# Shaping a minibinder against a Methanocella flavodoxin domain

A leucine in a greasy helical stretch is the landmark of this site on a flavodoxin domain-containing protein from Methanocella. The starting design, a 90-residue minibinder, surrounds it with side chains from two helices, which also reach across a more polar, lysine-rich surface. Nobody has measured binding here, and every structure and outcome below is a computer prediction.

Target sequence: MKTIIVCVSESHGNTMKVAKAMAEVLDAPVVSPEEFDAGKAGEYDLIGLGSGIYKGKHHKSILELAEKLPEPDEEQDKSVFIFSTAGKGDINQHRHLNLIISKKGYRNAGEFICKGWDTAGLFKYIGGINKGLPNRAMIEQARDFAKTLRA

Starting binder: LGPPPSEENKRLFQRPVELSVREWVQDQKDAIRILKNERGWSVQTLKNLLLKDLGEAGEDYKELIEFYEVDWERIEEVFREAFDEVVRQV

Predicted starting complex, target first:
């Protein structure tokens, strides 16, 4: 199973920590949306898409990349998994990316959500929330999630 | 981003963006409570700061907003409703 992980990680590096842990388990490169050629998506059986959550949705670069993905052939079993880090960490924050991926015809192989240090919005004026997250246990959960994707 | 969405997929994001804005404002509740009630910041200052963040999102996601024809004026109305609701809760 050939896998690639596409990740945008800004602010505190939270999402990249998660992406790298999963990449080790999946034996996959981690690239930015700018480094990934959407036209070559057919070379991969599994594509990971992840970023921090901004105003309730994934980073624009991840959403735009997803929109550029080619529709897989009906005979191809092409899958996407979705991941994020956020202050609250709610599955509903994946809804926009899920809508695009479903419209394109990719199977959802799974989703991983992790709390992270968040100083966005008004939180910066009270010192942020979740300082120190993701912690080691959460990174191990990311590895465990990635093990479920290996087939 | 390529050709416009089909008629079926036009405005695919209108309701999801409305929901995410309501949830985003609700997620600010603890910060609003602390800044307003414990530190004496005015409600209008808190509203203006979050409106600025919403405006930045409008610029950051501009291509997707145009592609899916998201009614941004409606999104701003949703923000105001959600903000007023949170202020009543704190």
């Amino acid at each position: 199973m050939k896998t690639i992980i596409v990740c945008v990680s800004e602010s505190h590096g939270n999402t990249m920590k998660v992406a790298k842990a999963m990449a080790e388990v999946l034996d996959a490169p981690v690239v930015s949306p700018e480094e990934f050629d959407a036209g070559k998506a057919g070379e991969y059986d599994l594509i990971g898409l992840g970023s921090g959550i901004y105003k309730g949705k994934h980073h624009k670069s991840i959403l735009e990349l997803a929109e550029k993905l080619p529709e897989p052939d009906e005979e191809q079993d092409k899958s996407v998994f979705i991941f994020s880090t956020a202050g609250k960490g709610d599955i509903n924050q994946h809804r926009h990316l899920n809508l695009i991926i479903s419209k394109k015809g990719y199977r959802n192989a799974g989703e991983f959500i992790c709390k992270g240090w968040d100083t966005a919005g008004l939180f910066k004026y009270i010192g942020g929330i979740n300082k120190g997250l993701p912690n080691r246990a959460m990174i191990e959960q990311a590895r465990d999630f990635a093990k479920t994707l290996r087939a | 981003l390529g050709p416009p969405p089909s008629e079926e997929n036009k405005r695919l994001f209108q309701r999801p963006v409305e929901l995410s804005v309501r949830e985003w404002v609700q997620d600010q509740k603890d910060a609003i409570r602390i800044l307003k009630n414990e530190r004496g910041w005015s409600v209008q200052t808190l509203k203006n700061l979050l409106l600025k963040d919403l405006g930045e999102a409008g610029e950051d996601y501009k291509e997707l907003i145009e592609f899916y024809e998201v009614d941004w004026e409606r999104i701003e109305e949703v923000f105001r409703e959600a903000f007023d609701e949170v202020v009543r809760q704190v």

Each trial makes one swap in the binder and is compared with the working design, the best one up to that point.

## The first turns of helix 1

What does P16Y do to predicted target engagement? Probably much weaker engagement. The binder's Pro16 rests against the target's Arg95 and Leu99, and its backbone hydrogen-bonds to the target's His96. With tyrosine there, the binder cannot be placed reliably, so there are no new contacts to explain the loss. The starting design remains the working design.

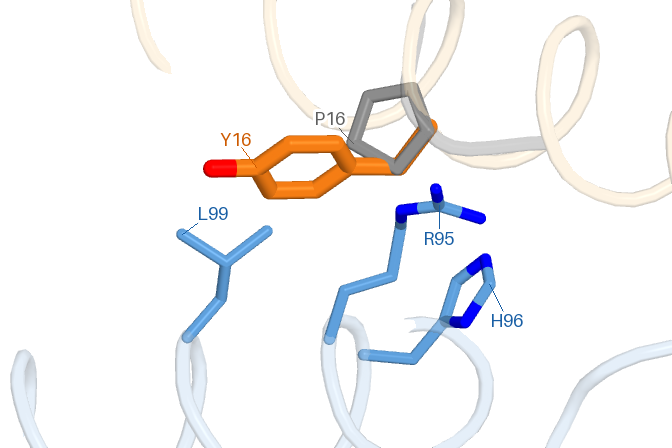
P16Y laid onto the earlier design's pose near the target's Arg95, His96 and Leu99, with the old side chain gray, the new one orange and target residues blue. Here and below, any dashes link polar atoms that lie close in one sampled model; the description keeps to bonds found in a majority of the models.

Which word describes the predicted binding consequence of N9E? None. The binder's Asn9 lies against the target's Lys103, and glutamate does the same without forming a salt bridge. Putting opposite charges near each other does not guarantee that they pair. Asn9 stays.

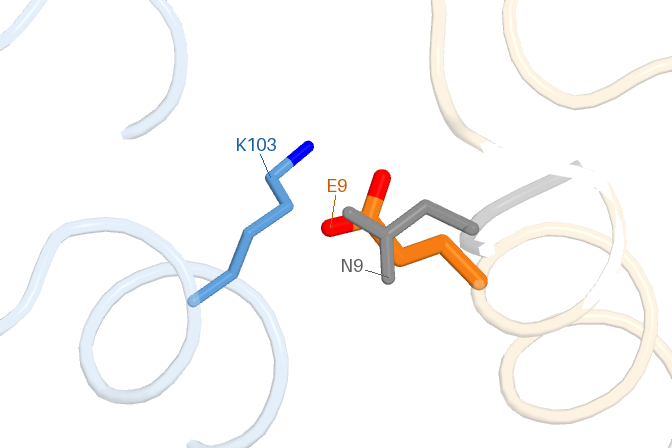
N9E beside the target's Lys103.

What is the modelled binding outcome of V17D? A large improvement. The binder's Val17 only grazes the target's His96, whereas aspartate hydrogen-bonds to it and forms a salt bridge with the target's Lys57. The binder's Ser20 also gains hydrogen bonds to the target's Arg95 and Gly56 backbone. A short acidic side chain appears to satisfy polar groups that valine cannot. V17D joins the working design.

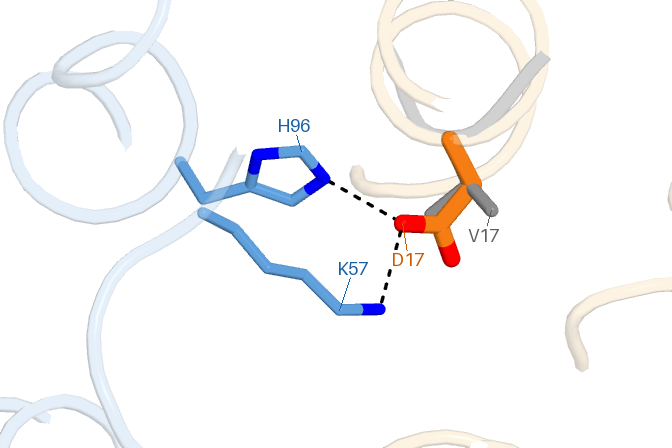
V17D with the target's Lys57 and His96.

## Along helix 1

Would the D27W variant be expected to bind more weakly than the working design, or more strongly? Much more weakly, most likely. The binder's Asp27 sits against the target's Lys88. Tryptophan keeps that contact and reaches the target's Gly87, Phe123 and Ile129, but the binder's Leu35 loses the target's Leu122, and its Tyr68 loses a hydrogen bond to the target's Lys103. The bulky ring may disturb the fit elsewhere, so Asp27 stays.

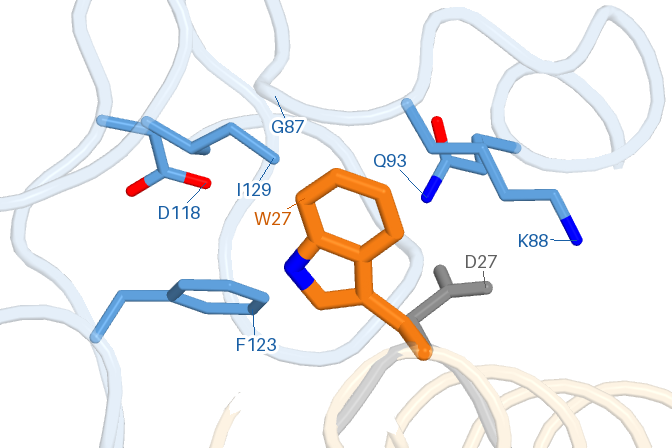
D27W among the target's Gly87, Lys88, Phe123 and Ile129.

Is the predicted effect of R39Y on affinity positive, negative or null? Strongly negative. The binder's Arg39 hydrogen-bonds to the backbone of the target's Tyr125 and lies along its Ile126. The tyrosine variant has no dependable placement on the target, which leaves the cause uncertain. A rigid ring may suit this spot less well than a long, flexible side chain. Arg39 is kept.

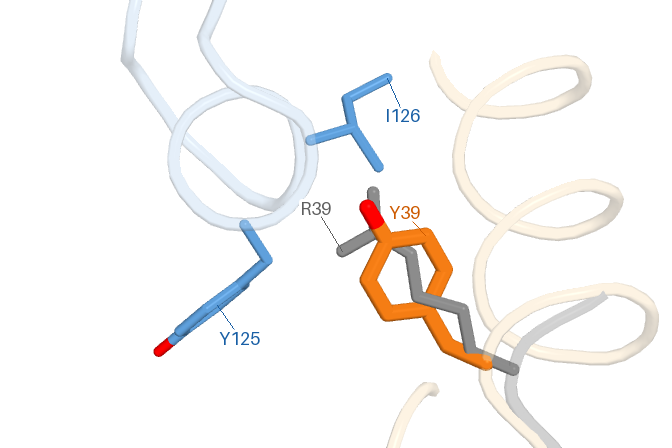
R39Y laid onto the earlier design's pose, next to the target's Tyr125 and Ile126.

How would you describe the computed impact of L35M on binding? Negative, most likely. The binder's Leu35 nestles among the target's Leu122, Tyr125 and Ile126. Methionine touches the same residues, so the contacts alone do not explain the decline. Branched leucine may fill the space more snugly, with less flexibility to give up on binding. Leu35 stays.

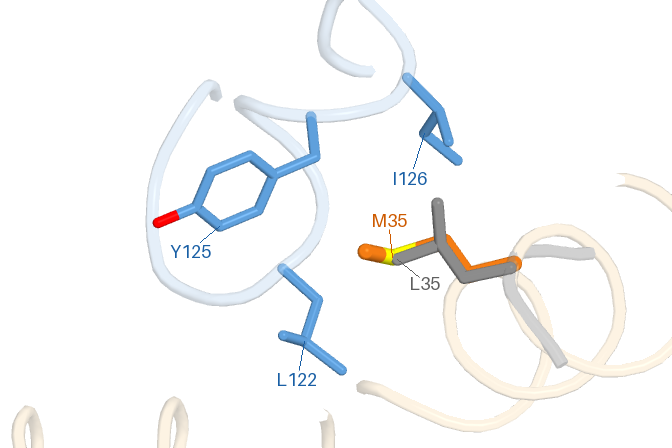
L35M against the target's Leu122, Tyr125 and Ile126.

What does D17G do to predicted engagement? Probably much weaker engagement. The salt bridge from the binder's Asp17 to the target's Lys57 disappears, as does the hydrogen bond to its His96, which glycine merely brushes. Glycine also tends to loosen helices. Since both valine and glycine fall well short of aspartate, the carboxylate itself seems to matter, and it is retained.

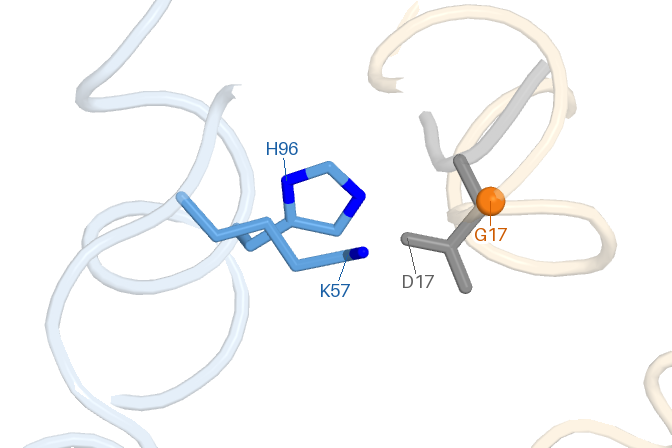
D17G with the target's Lys57 and His96.

## Helix 2

What is the predicted binding consequence of L50W? Decline. Leucine and tryptophan at binder position 50 both touch the target's Leu122, but with tryptophan the binder's Ile32 and Leu49 lose their hold on that residue. New contacts, including one from the binder's Gln28 to the target's Gly121, do not appear to compensate. The large ring probably crowds a cluster that already fits well. Leu50 stays.

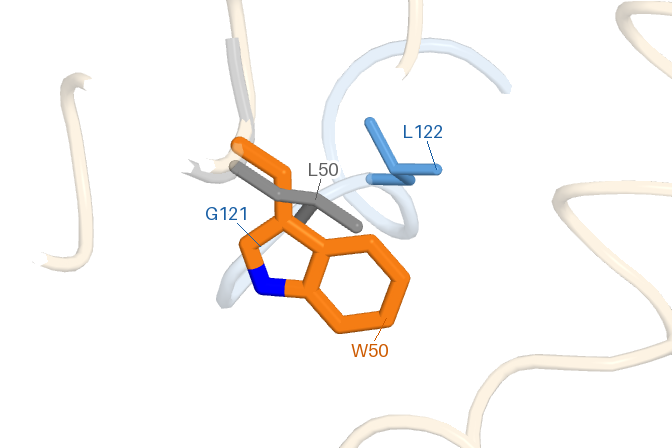
L50W beside the target's Gly121 and Leu122.

What binding outcome is predicted for D53L? A large reduction. The binder's Asp53 makes only glancing contact with the target's Lys55 and Gly121. Leucine settles against that glycine, while farther away the binder's Leu1 and Leu12 lose contacts. The local changes hardly explain so large a drop, though an acid may suit the neighborhood of a lysine better than a greasy group does. Asp53 is kept.

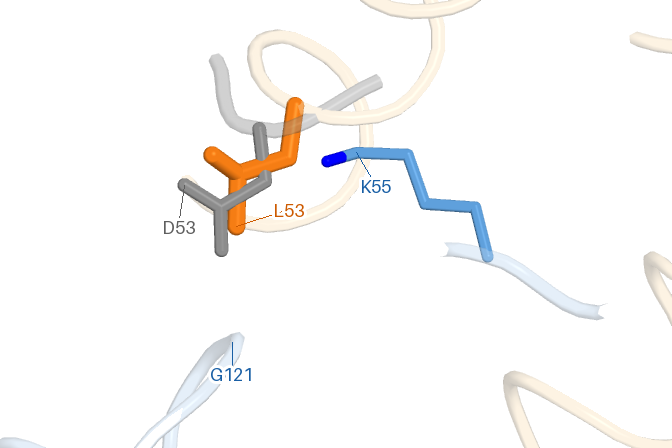
D53L near the target's Lys55 and Gly121.

Would the F67A variant be predicted to bind more weakly or more strongly? Much more weakly, most likely. The binder's Phe67 lies against the target's Glu67, and alanine makes no lasting contact with the target. The binder's Leu1 loses that same glutamate. Even a charged residue has a hydrocarbon stem to lean on, and alanine is probably too short to reach it. Phe67 stays.

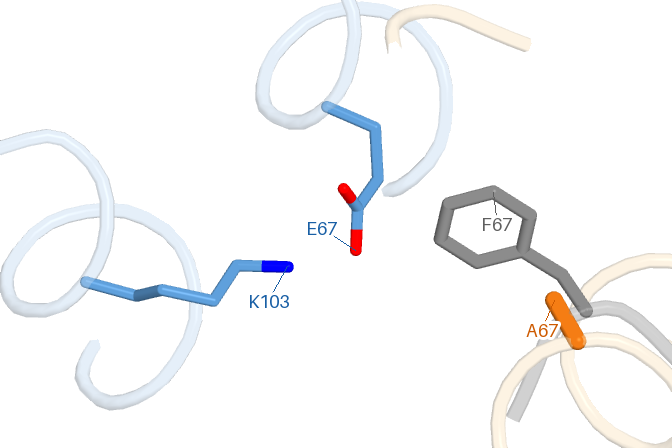
F67A with the target's Glu67 and Lys103.

## Across both helices and the N-terminal loop

With Asp17 now in the binder, is the predicted effect of P16Y on affinity positive, negative or null? Positive. Tyrosine contacts the target's Arg95, His96 and Leu99, as proline does in the working design. The backbone of the binder's Asp17 gains a hydrogen bond to the target's His96, and the binder's Phe13 trades the target's Ile100 for Leu99.

The same swap fares far worse in the starting design, which differs only in having Val17. Aspartate may hold this stretch in place so that the broad ring can make use of the surface beside it. P16Y joins V17D in the working design.

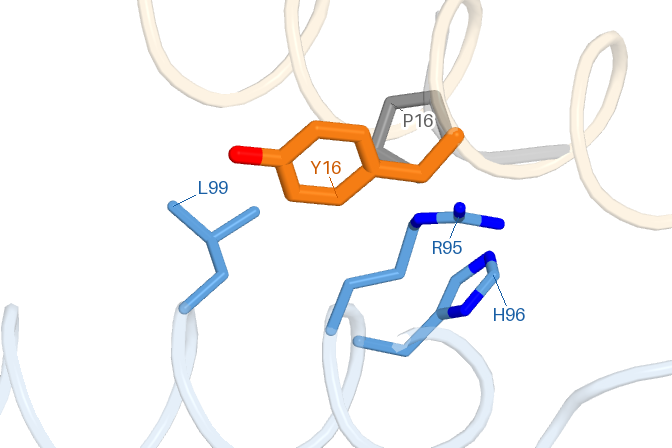
P16Y against the target's Arg95, His96 and Leu99.

How would you describe the predicted impact of F67I on binding? Negligible, most likely. Isoleucine at binder position 67 rests on the target's Glu67 just as phenylalanine does. Taken with the alanine result, this suggests that the position needs nonpolar bulk and can do without an aromatic ring. With no clear gain, Phe67 stays.

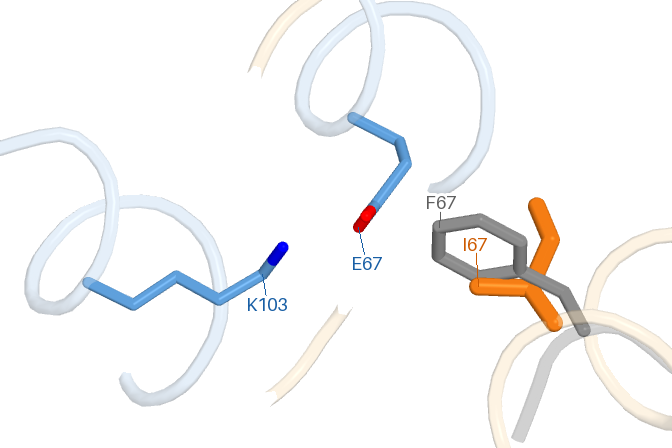
F67I with the target's Glu67 and Lys103.

What does L35R do to predicted engagement? Probably much weaker engagement. Where the binder's Leu35 fits among the target's Leu122, Tyr125 and Ile126, arginine finds no stable partner. The binder shifts on the target, and its Gln28 and Ala31 both lose the target's Leu122. Burying a charge in a greasy patch is costly, which plausibly drives the movement. Leu35 is retained.

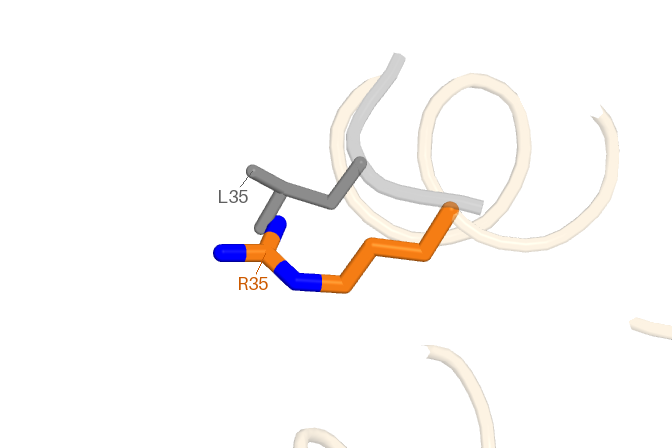
L35R, with the old binder laid onto the new pose and no target residue near enough to draw.

Which word sums up the predicted binding consequence of P5Y? Decline. Pro5, in the binder's N-terminal loop, hardly reaches the target's Lys103. Tyrosine leans on the target's Glu67 and hydrogen-bonds to it, but the binder's Leu1 loses the target's Glu64, and the binder's Leu64 loses the target's Lys60. Proline restricts its backbone, and that stiffness may be worth more than the added bond. Pro5 stays.

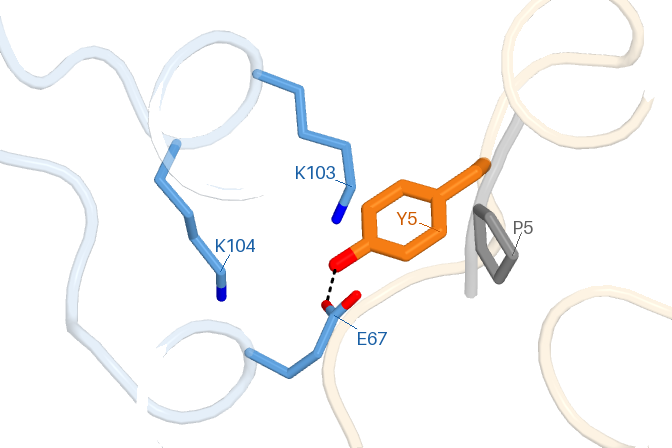
P5Y near the target's Glu67, Lys103 and Lys104.

What is the modelled binding outcome of Y68K? A large reduction. The binder's Tyr68 rests on the target's Glu67 and hydrogen-bonds to both that residue and the target's Lys103. Lysine keeps no consistent contact. A tyrosine hydroxyl can both donate and accept hydrogen bonds, which suits a position between an acid and a base. Lysine can only donate, and the target's lysine may repel it. Tyr68 is kept.

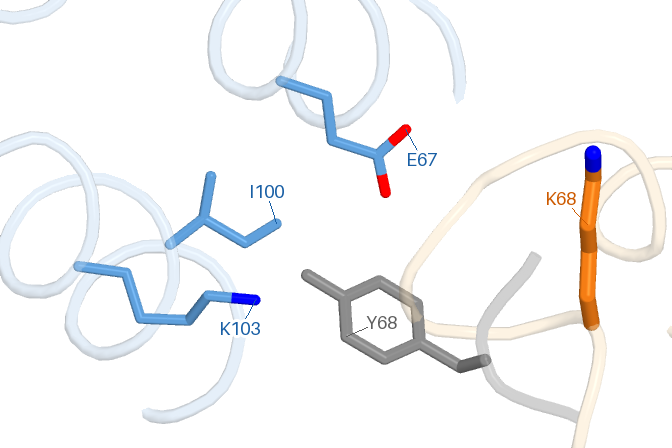
Y68K with the target's Glu67, Ile100 and Lys103.

## The rim of the interface

Would the I34F variant be expected to bind more weakly or more strongly? Probably neither; the two are roughly equal. Isoleucine and phenylalanine at binder position 34 both contact the target's Ile126, so there seems to be room for either shape. The binder's Arg39 loses its hydrogen bond to the target's Tyr125 backbone at no evident net cost, suggesting that R39Y disrupts more than this bond. Ile34 stays.

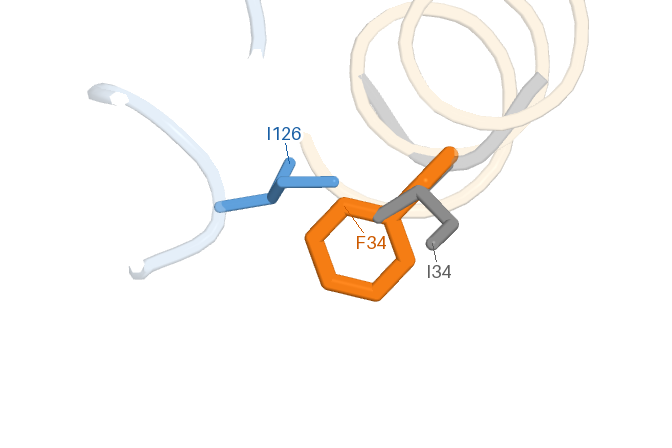
I34F against the target's Ile126.

Is the predicted effect of P3L on affinity positive, negative or null? Null. The binder's Pro3 only skims the target's Lys104, and leucine makes no persistent contact. This loop position probably lies too far out for a greasy side chain to help. Pro3 stays.

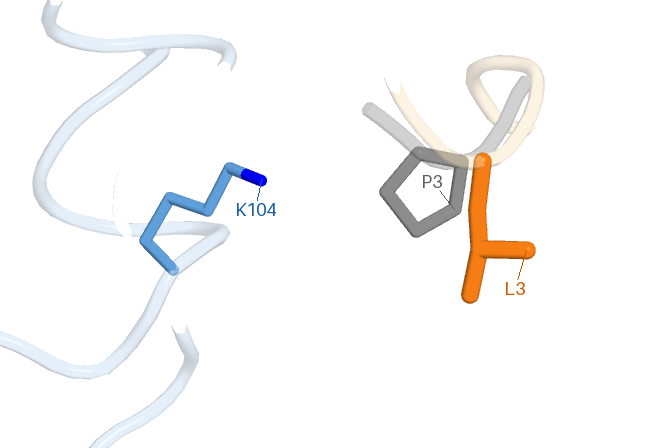
P3L near the target's Lys104.

How would you describe the computed impact of D27S on binding? Negligible, most likely. In the working design, the binder's Asp27 touches the target's Lys88 and forms a salt bridge with it. Serine gives that up and just brushes the target's Phe123. The charge pair apparently contributes little, which points to bulk as the likelier problem with tryptophan here. Asp27 stays.

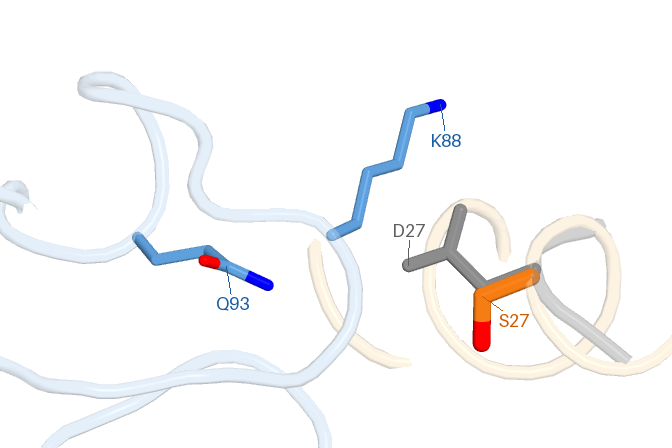
D27S with the target's Lys88 and Gln93.

## The whole interface

The best design overall carries P16Y+V17D. It is predicted to bind far better than the starting design, and its modelled interface is a confident one.

Final binder: LGPPPSEENKRLFQRYDELSVREWVQDQKDAIRILKNERGWSVQTLKNLLLKDLGEAGEDYKELIEFYEVDWERIEEVFREAFDEVVRQV

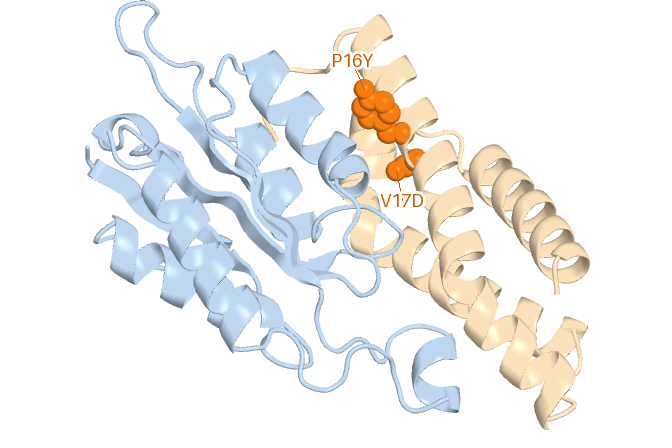
The final complex, with the target pale blue, the binder pale orange and the side chains that differ from the start as orange spheres.

At the target's greasy patch of Leu122, Tyr125 and Ile126, the predictions favor closely fitting leucines at binder positions 35 and 50, with Arg39 alongside. They disfavor methionine or arginine at 35, tryptophan at 50 and tyrosine at 39.

In the polar middle, they favor aspartate at binder position 17 to link the target's Lys57 and His96. Tyrosine at binder position 16, against the target's Arg95, His96 and Leu99, helps only once that aspartate is present. Binder position 27 accepts a small polar side chain but not tryptophan, and position 53 does better with aspartate than with leucine.

Around the target's Glu67 and Lys103, the predictions favor a sizeable nonpolar residue at binder position 67, a tyrosine at 68 to bridge the opposite charges, and proline kept at 5. The swaps tried at binder positions 3, 9 and 34 make little difference. Throughout, the changes to avoid are those that put charge into the greasy patch, strip away a supporting side chain, or add a contact at the expense of the existing fit.